The nanobody covered a surface of helices and a short loop, where hydrophobic side chains lay among charged ones, on a DksA/TraR C4-type zinc finger domain-containing protein from the Terrabacteria group. All structures and outcomes here were computed from predicted complexes, and none was measured.

Target sequence: MEATKISELRRALEQRQTEIQAEVDRMGDEIRSIGQDQGDEKGSLGNHFAEDGTNVTEAERLSTIGDDLREVLAQIEGAIGRLDDGTYGACQRCGKPINPERLEAFPYVAYDIDCQTILERENALRAGR

Starting nanobody: QVQLQESGGGLVQAGGSLRLSCTVSGRTSRIYAMGWFRQAAGKGREFVAAMNWFVGSAYHTDSVKGRFTISKDSAKNTMYLQMNSLKPEDTAVYYCAHLDSRVQSLDPEYFDNWGQGTQVTVSS

Co-folded model of the target and the binder:
Amino acid sequence: MEATKISELRRALEQRQTEIQAEVDRMGDEIRSIGQDQGDEKGSLGNHFAEDGTNVTEAERLSTIGDDLREVLAQIEGAIGRLDDGTYGACQRCGKPINPERLEAFPYVAYDIDCQTILERENALRAGR
Amino acid sequence: QVQLQESGGGLVQAGGSLRLSCTVSGRTSRIYAMGWFRQAAGKGREFVAAMNWFVGSAYHTDSVKGRFTISKDSAKNTMYLQMNSLKPEDTAVYYCAHLDSRVQSLDPEYFDNWGQGTQVTVSS
């Protein structure tokens, strides 16, 4: 990969980090706002949180999305490392080249699509289903 | 499950413009990407454009770059495809699609939810 291409890709990845971190921060603020509303409601938090599923479900949804975004941040750090050590574009599970269109759309992915699907399946089994 | 509904298709002369909309309903629990695909008569579904919903980054296939722009309105839960400088070869059924970002692919095989499609016809 040419040095000019590496530099452009690094800049794009760093810009993506900034954008994702901002989204994580906004979601953290929203989760804290939900917690304040629940904390202000004396006596109902312990009695009604299961019955007020809208607030609990929304906080859980935002927390899960936030976790996904933090994982993308970690993937970006990994991709920058692979640019630096010359292994960018090779699947970190099987060693095969990652489809160029996949890398254009998702420049931080570490795995080809088949290996990513296997890893997602393995994660689901570990979560107890 | 999310549900997707396209609108905005129609008949337009070459050089004209259309704006497609895709309204997303239902609850998402993960990050995701949204995409536009098209299918001309007798052909397979072809990737047109995609965006990461929570980040807003966008990707367009080469044949539409500079003419089509994917965008969203998060408050309305709606994705758009602004199509300018339309050509007869853009004639197709346009589909919006949802991808669970854990897989992160542009291959239609991996998209898990699809709209019903909206016809775009570009006459010469």

Numbering runs sequentially along each chain, with no antibody scheme. At the start, the binder's CDR1 lay along target R61, T64, D68 and L69. CDR2 reached target R16, I20, I65, E104 and A105, while CDR3 covered target F106, V109 and I113. Every swap was made in the binder, and each mutant was compared with the parent, the best design up to that point.

Q104W/S105F changed neighbouring CDR3 residues. Binder Q104 had lain against target F106 and V109 with a backbone hydrogen bond to target R102, and S105 had touched target I113. Were the binder to take on this pair, the predicted result would be a loss of binding. The mutant could not be placed reliably on the target. Two large rings may have been too much for this close approach, though neither was tested alone.

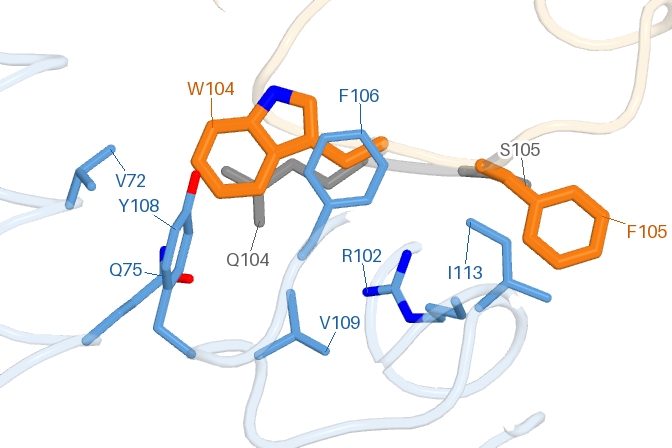
Q104W/S105F near target R102, F106, V109 and I113, with old side chains in gray, new ones in orange and target residues in blue. In every panel, a dashed line is a polar contact in that particular model; the discussion ignores those that don't recur across predictions.

F54E/R102N replaced a CDR2 phenylalanine resting on target I65 and a CDR3 arginine that only grazed target E120. Of the two, the parent and this mutant, the better predicted binder was the parent, by a wide margin. No dependable complex emerged. The pair put a carboxylate on a hydrophobic contact and removed a positive charge near an acidic residue, and either could have been costly.

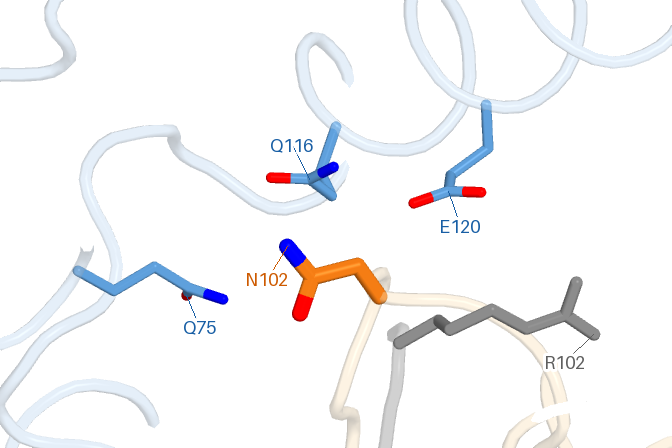
R102N beside target Q75, Q116 and E120.

V55I/L99E altered CDR2 V55, which sat against target R16 and I20, and CDR3 L99, which brushed target F106. With these swaps, the modelled association seemed to improve, and the mutant became the parent. The binder shifted on the target. I55 left I20 but stayed on R16, adding a backbone hydrogen bond there, and reached target P107 and Y108, while E99 had no lasting contact. Binder A33 and N52 settled against target F106, and binder R27 no longer sat close to the like charge of target R61, although binder I31 lost its backbone hydrogen bond to target D68. A closer fit around the target loop may explain the gain, which belonged to the two swaps together.

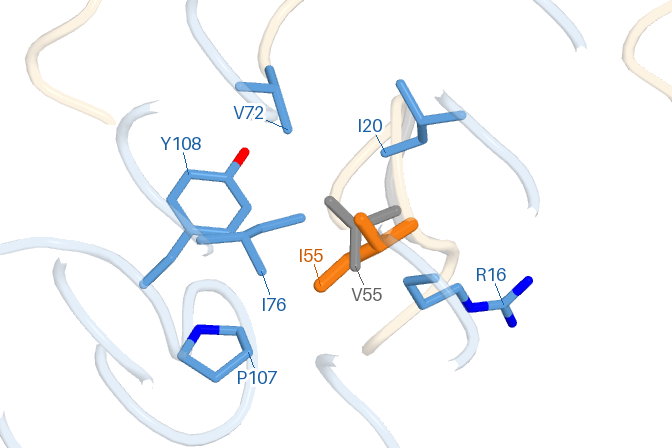
V55I among target R16, I20, P107 and Y108, with the old binder laid onto the new pose.

A33P changed the CDR1 alanine that now lay against target F106. Curator note: with A33P in place, the binder plausibly bound worse in the prediction. Proline still touched F106, but binder N52 lost its packing against target Y108, and binder F54 slid from target D68 and V72 to I65. A few contacts formed elsewhere. Proline's rigid ring may have disturbed the seating of the neighbouring CDR2.

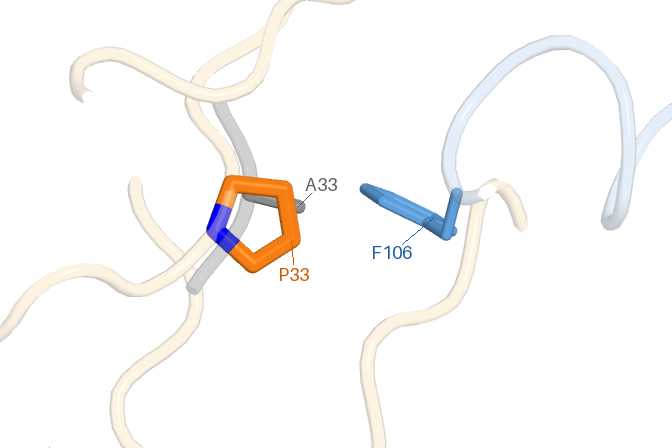
A33P next to target F106.

Y59M replaced a CDR2 tyrosine that hydrogen-bonded to target E101 and lay against both E101 and E104. The swap was expected to weaken binding. Methionine touched target A105 instead, and binder L106 also lost hold of E101, though binder Y110 gained a hydrogen bond to target T117. The acidic patch probably suited tyrosine, whose hydroxyl can donate a hydrogen bond that methionine cannot.

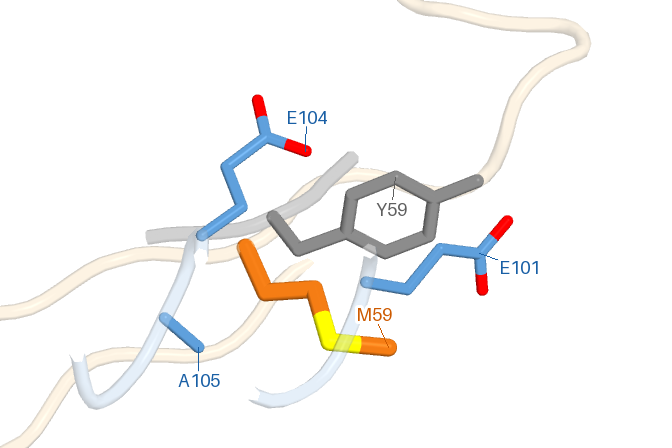
Y59M by target E101, E104 and A105.

R27L/N52K/I55D/Y59E combined a CDR1 swap with three in CDR2. Binder R27 had only skimmed target T57, whereas N52 had lain against target F106 and Y108, hydrogen-bonding to the latter. I55 had held target R16, P107 and Y108, and Y59 had held target E101 and E104. According to the structural model, this set greatly decreased binding. The mutant's position was left unresolved. Likely liabilities included new charges against the hydrophobic loop and a glutamate facing two others.

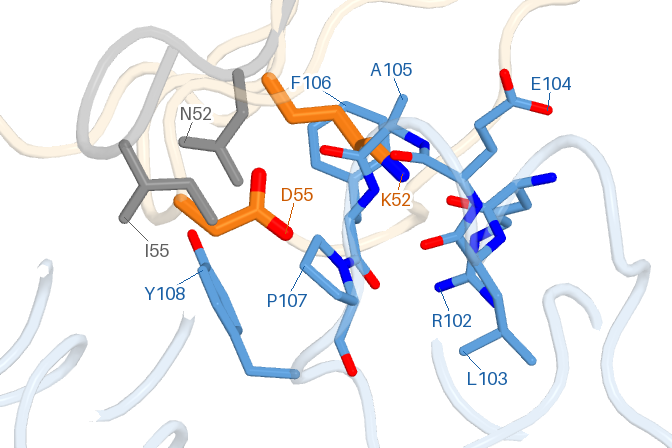
I55D and N52K near target A105, F106, P107 and Y108, with the mutant laid onto the parent's pose.

S29Y enlarged a CDR1 serine at the fringe of target T64 and D68. Were the binder to take on S29Y, the computed result would be about the same binding, and the parent was kept. The tyrosine made only glancing contact with target R61 and I65, which was presumably too little to matter. New contacts elsewhere, including binder Y32 with target D68, brought no clear benefit.

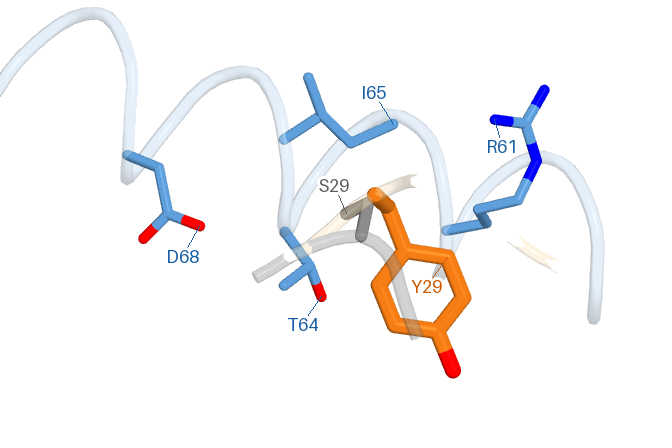
S29Y alongside target R61, T64, I65 and D68.

S29Y/W53S/S57T/D112S paired that same tyrosine with three other swaps. S29 had been marginal, and neither W53 in CDR2 nor D112 in CDR3 had any persistent target contact. S57 in CDR2 had rested on target A105 and hydrogen-bonded to its backbone. Between the parent and this mutant, the better predicted binder was the mutant, which became the new parent. Y29 now lay properly against target R61, T64 and I65. T57 kept the hold on A105 and also reached target P107, plausibly through its extra methyl group, while S53 and S112 stayed free of the target. Binder Y32 engaged target D68 and binder Y110 hydrogen-bonded to target T117, though binder R102 lost a salt bridge to target E71. Since S29Y alone had been neutral, the gain apparently needed at least one of its companions.

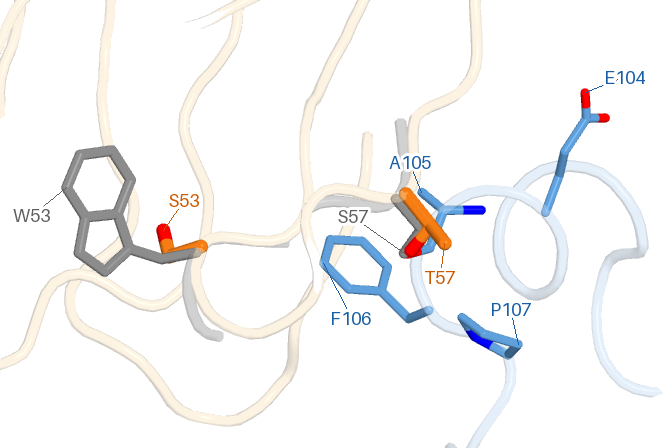
S57T and W53S, with target E104, A105, F106 and P107.

Y32F/I55T/A58L/Y59R changed CDR1 and CDR2 together. Binder Y32 had hydrogen-bonded to target D68, I55 had spanned target R16, P107 and Y108, A58 had just reached target E104 and A105, and Y59 had engaged both target glutamates, E101 and E104. With these swaps, the predicted association seemed to deteriorate sharply. F32, L58 and R59 made no stable contacts, T55 kept only Y108, and binder Y29 came away from target R61 and I65. Losing the tyrosine hydroxyls and shrinking residue 55 could each have contributed. Arginine did not pair with the glutamates despite its opposite charge.

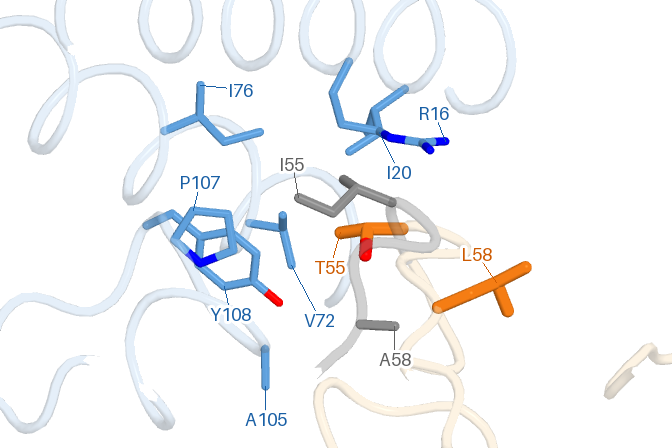
I55T and A58L near target R16, A105, P107 and Y108.

N52R/I55N/L106I/Y110M altered CDR2 and CDR3. Binder N52 had lain on target F106 and Y108, with hydrogen bonds to Y108 and the A105 backbone, and I55 had occupied its site by target R16, P107 and Y108. Binder L106 had leaned on target E101 and R102, and Y110 had rested on target I113 while hydrogen-bonding to T117. Curator note: with this set in place, the modelled binder plausibly bound much worse. Its placement was too uncertain to read contacts from. Arginine may have been too long for the asparagine's site, but too many contacts changed at once to single out a cause.

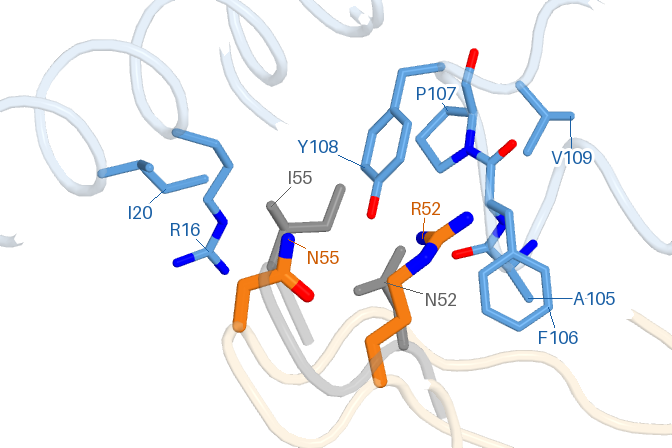
I55N and N52R by target R16, F106, P107 and Y108, with the mutant superimposed on the parent's pose.

Y110W changed only the CDR3 tyrosine on target I113 and T117. It was expected to weaken binding severely. Tryptophan touched T117 but lost the hydrogen bond and the I113 contact. Farther away, binder T57 lost its packing against target A105 and P107, and binder L106 left target R102. The larger ring, lacking a hydroxyl, probably fitted poorly enough to unsettle the wider interface.

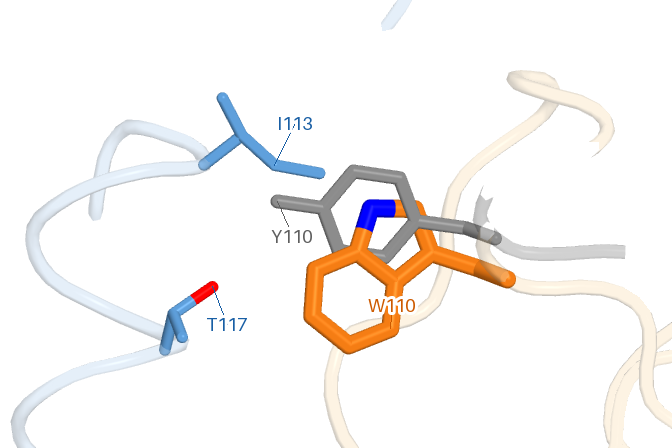
Y110W beside target I113 and T117.

D100E lengthened an acidic CDR3 residue that had no regular contact with the target. According to the structural model, it increased binding, and this mutant became the parent. E100 did not engage the target either, so the contacts did not explain the gain.

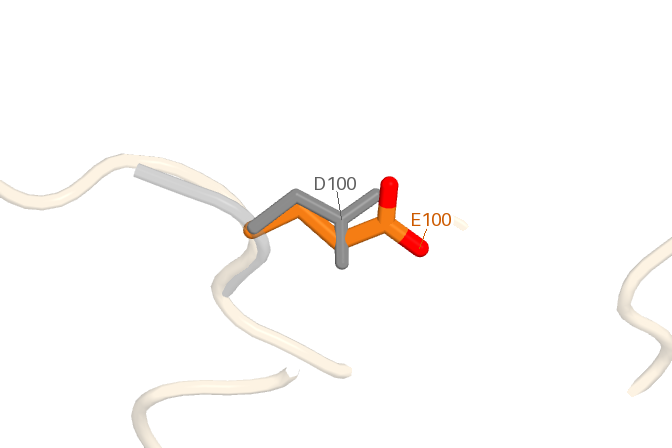
D100E, with no target residue close enough to be drawn.

F54I/I55W exchanged the order of aromatic and aliphatic side chains in CDR2. F54 had covered target D68, L69 and V72, and I55 had covered target R16, P107 and Y108. Were the binder to take on both swaps, the predicted result would be a large loss of binding. W55 kept those partners and added target A12 and L13. I54 made a backbone hydrogen bond to target R16 but retained only V72 of the old contacts. In CDR1, Y29 left target R61, R30 left target T64, and Y32 lost its hydrogen bond to target D68. The added contacts may have come at the price of prying CDR1 from its helix.

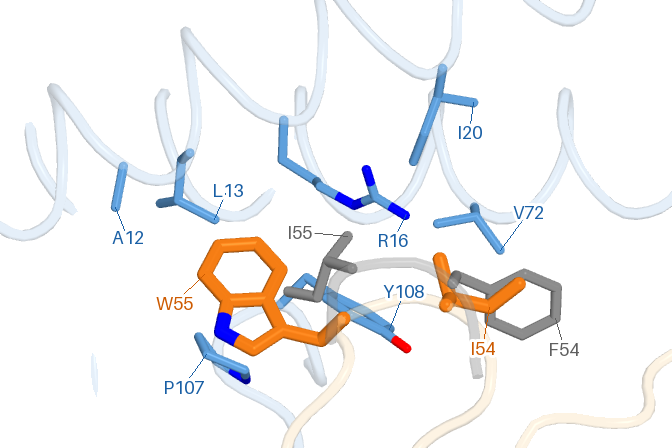
I55W and F54I among target A12, L13, R16, V72, P107 and Y108.

I55V restored the starting residue at the position facing target R16, P107 and Y108. Of the two, the parent and the valine mutant, the better predicted binder was the parent. Valine touched the same residues, but binder Y32 lost target D68 and binder V103 lost target T117, despite some new CDR3 contacts. This single swap suggested that isoleucine's extra carbon helped to seat the binder, and that it had contributed to the earlier V55I/L99E gain.

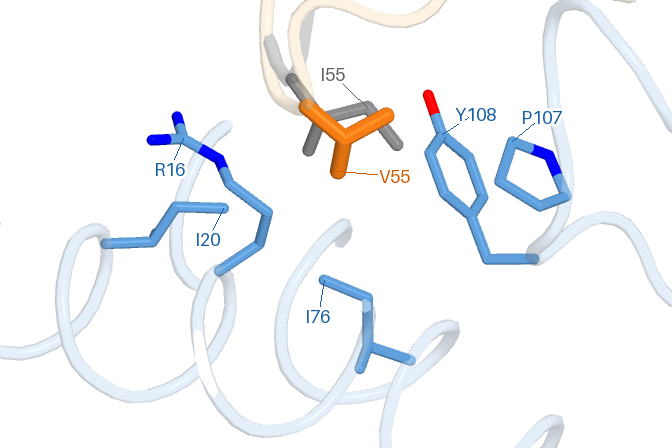
I55V near target R16, I20, P107 and Y108.

Y32H/N52K/S105Y/Y110M involved all three CDRs. Binder Y32, N52 and Y110 had made hydrogen bonds, respectively, to target D68, to target Y108 and the A105 backbone, and to target T117. S105 had only brushed target R102, F106 and I113. With this set, the computed association seemed to deteriorate badly. No trustworthy arrangement was found, perhaps because hydrogen bonds across the whole site were disrupted together.

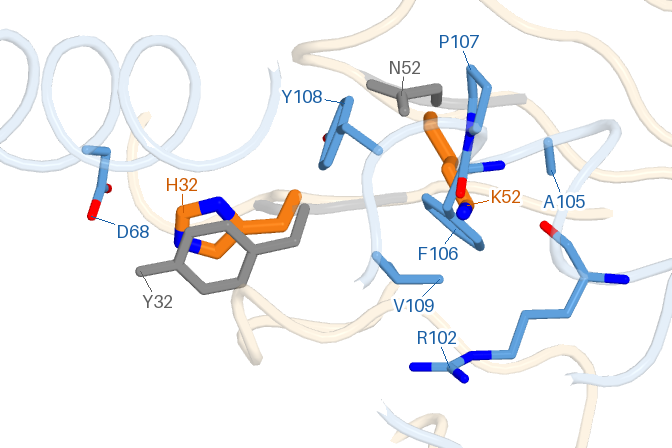
N52K and Y32H near target D68, A105, F106 and Y108, with the mutant overlaid on the parent's pose.

The best design overall was the D100E mutant, which carried S29Y/W53S/V55I/S57T/L99E/D100E/D112S. It was predicted to bind far better than the starting nanobody, with a confidently modelled interface.

Final nanobody: QVQLQESGGGLVQAGGSLRLSCTVSGRTYRIYAMGWFRQAAGKGREFVAAMNSFIGTAYHTDSVKGRFTISKDSAKNTMYLQMNSLKPEDTAVYYCAHEESRVQSLDPEYFSNWGQGTQVTVSS

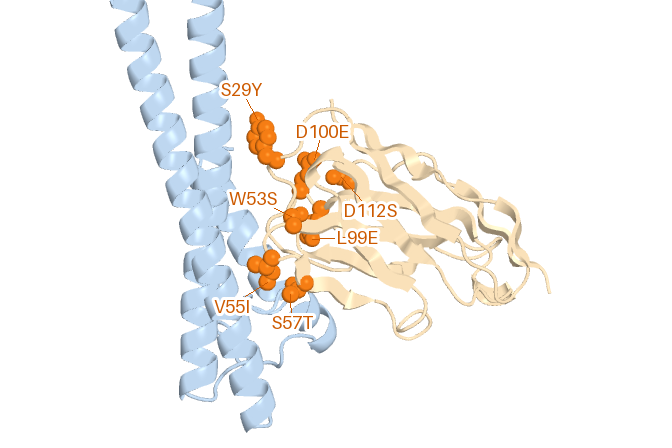
The whole final complex, with the target in pale blue, the binder in pale orange and the side chains that differ from the start as orange spheres.

The predictions favored a binder that fitted closely around the target loop from F106 to Y108 and held the helices beside it. At the loop, binder position 55 did best as isoleucine, which beat valine directly, and position 33 preferred alanine to proline. The small polar binder residues N52 and T57 hydrogen-bonded to the backbone of target A105, and binder Q104 met target F106 and Y108. On the helices, tyrosines supplied both a flat surface and a hydroxyl: binder Y59 for target E101, Y110 for target I113 and T117, and Y32 for target D68, with single swaps supporting the first two. Binder F54 covered target L69 and V72, while Y29 lay along target R61, T64 and I65 but helped only in company, if at all. Glutamate was favored over aspartate at binder position 100, for no visible reason.

The predictions argued against proline at binder position 33, methionine at 59 and tryptophan at 110. On the weaker evidence of combined swaps, they also disfavored long positive side chains at 52, polar residues or tryptophan at 55, loss of the ring at 54, and large aromatics at 104 and 105.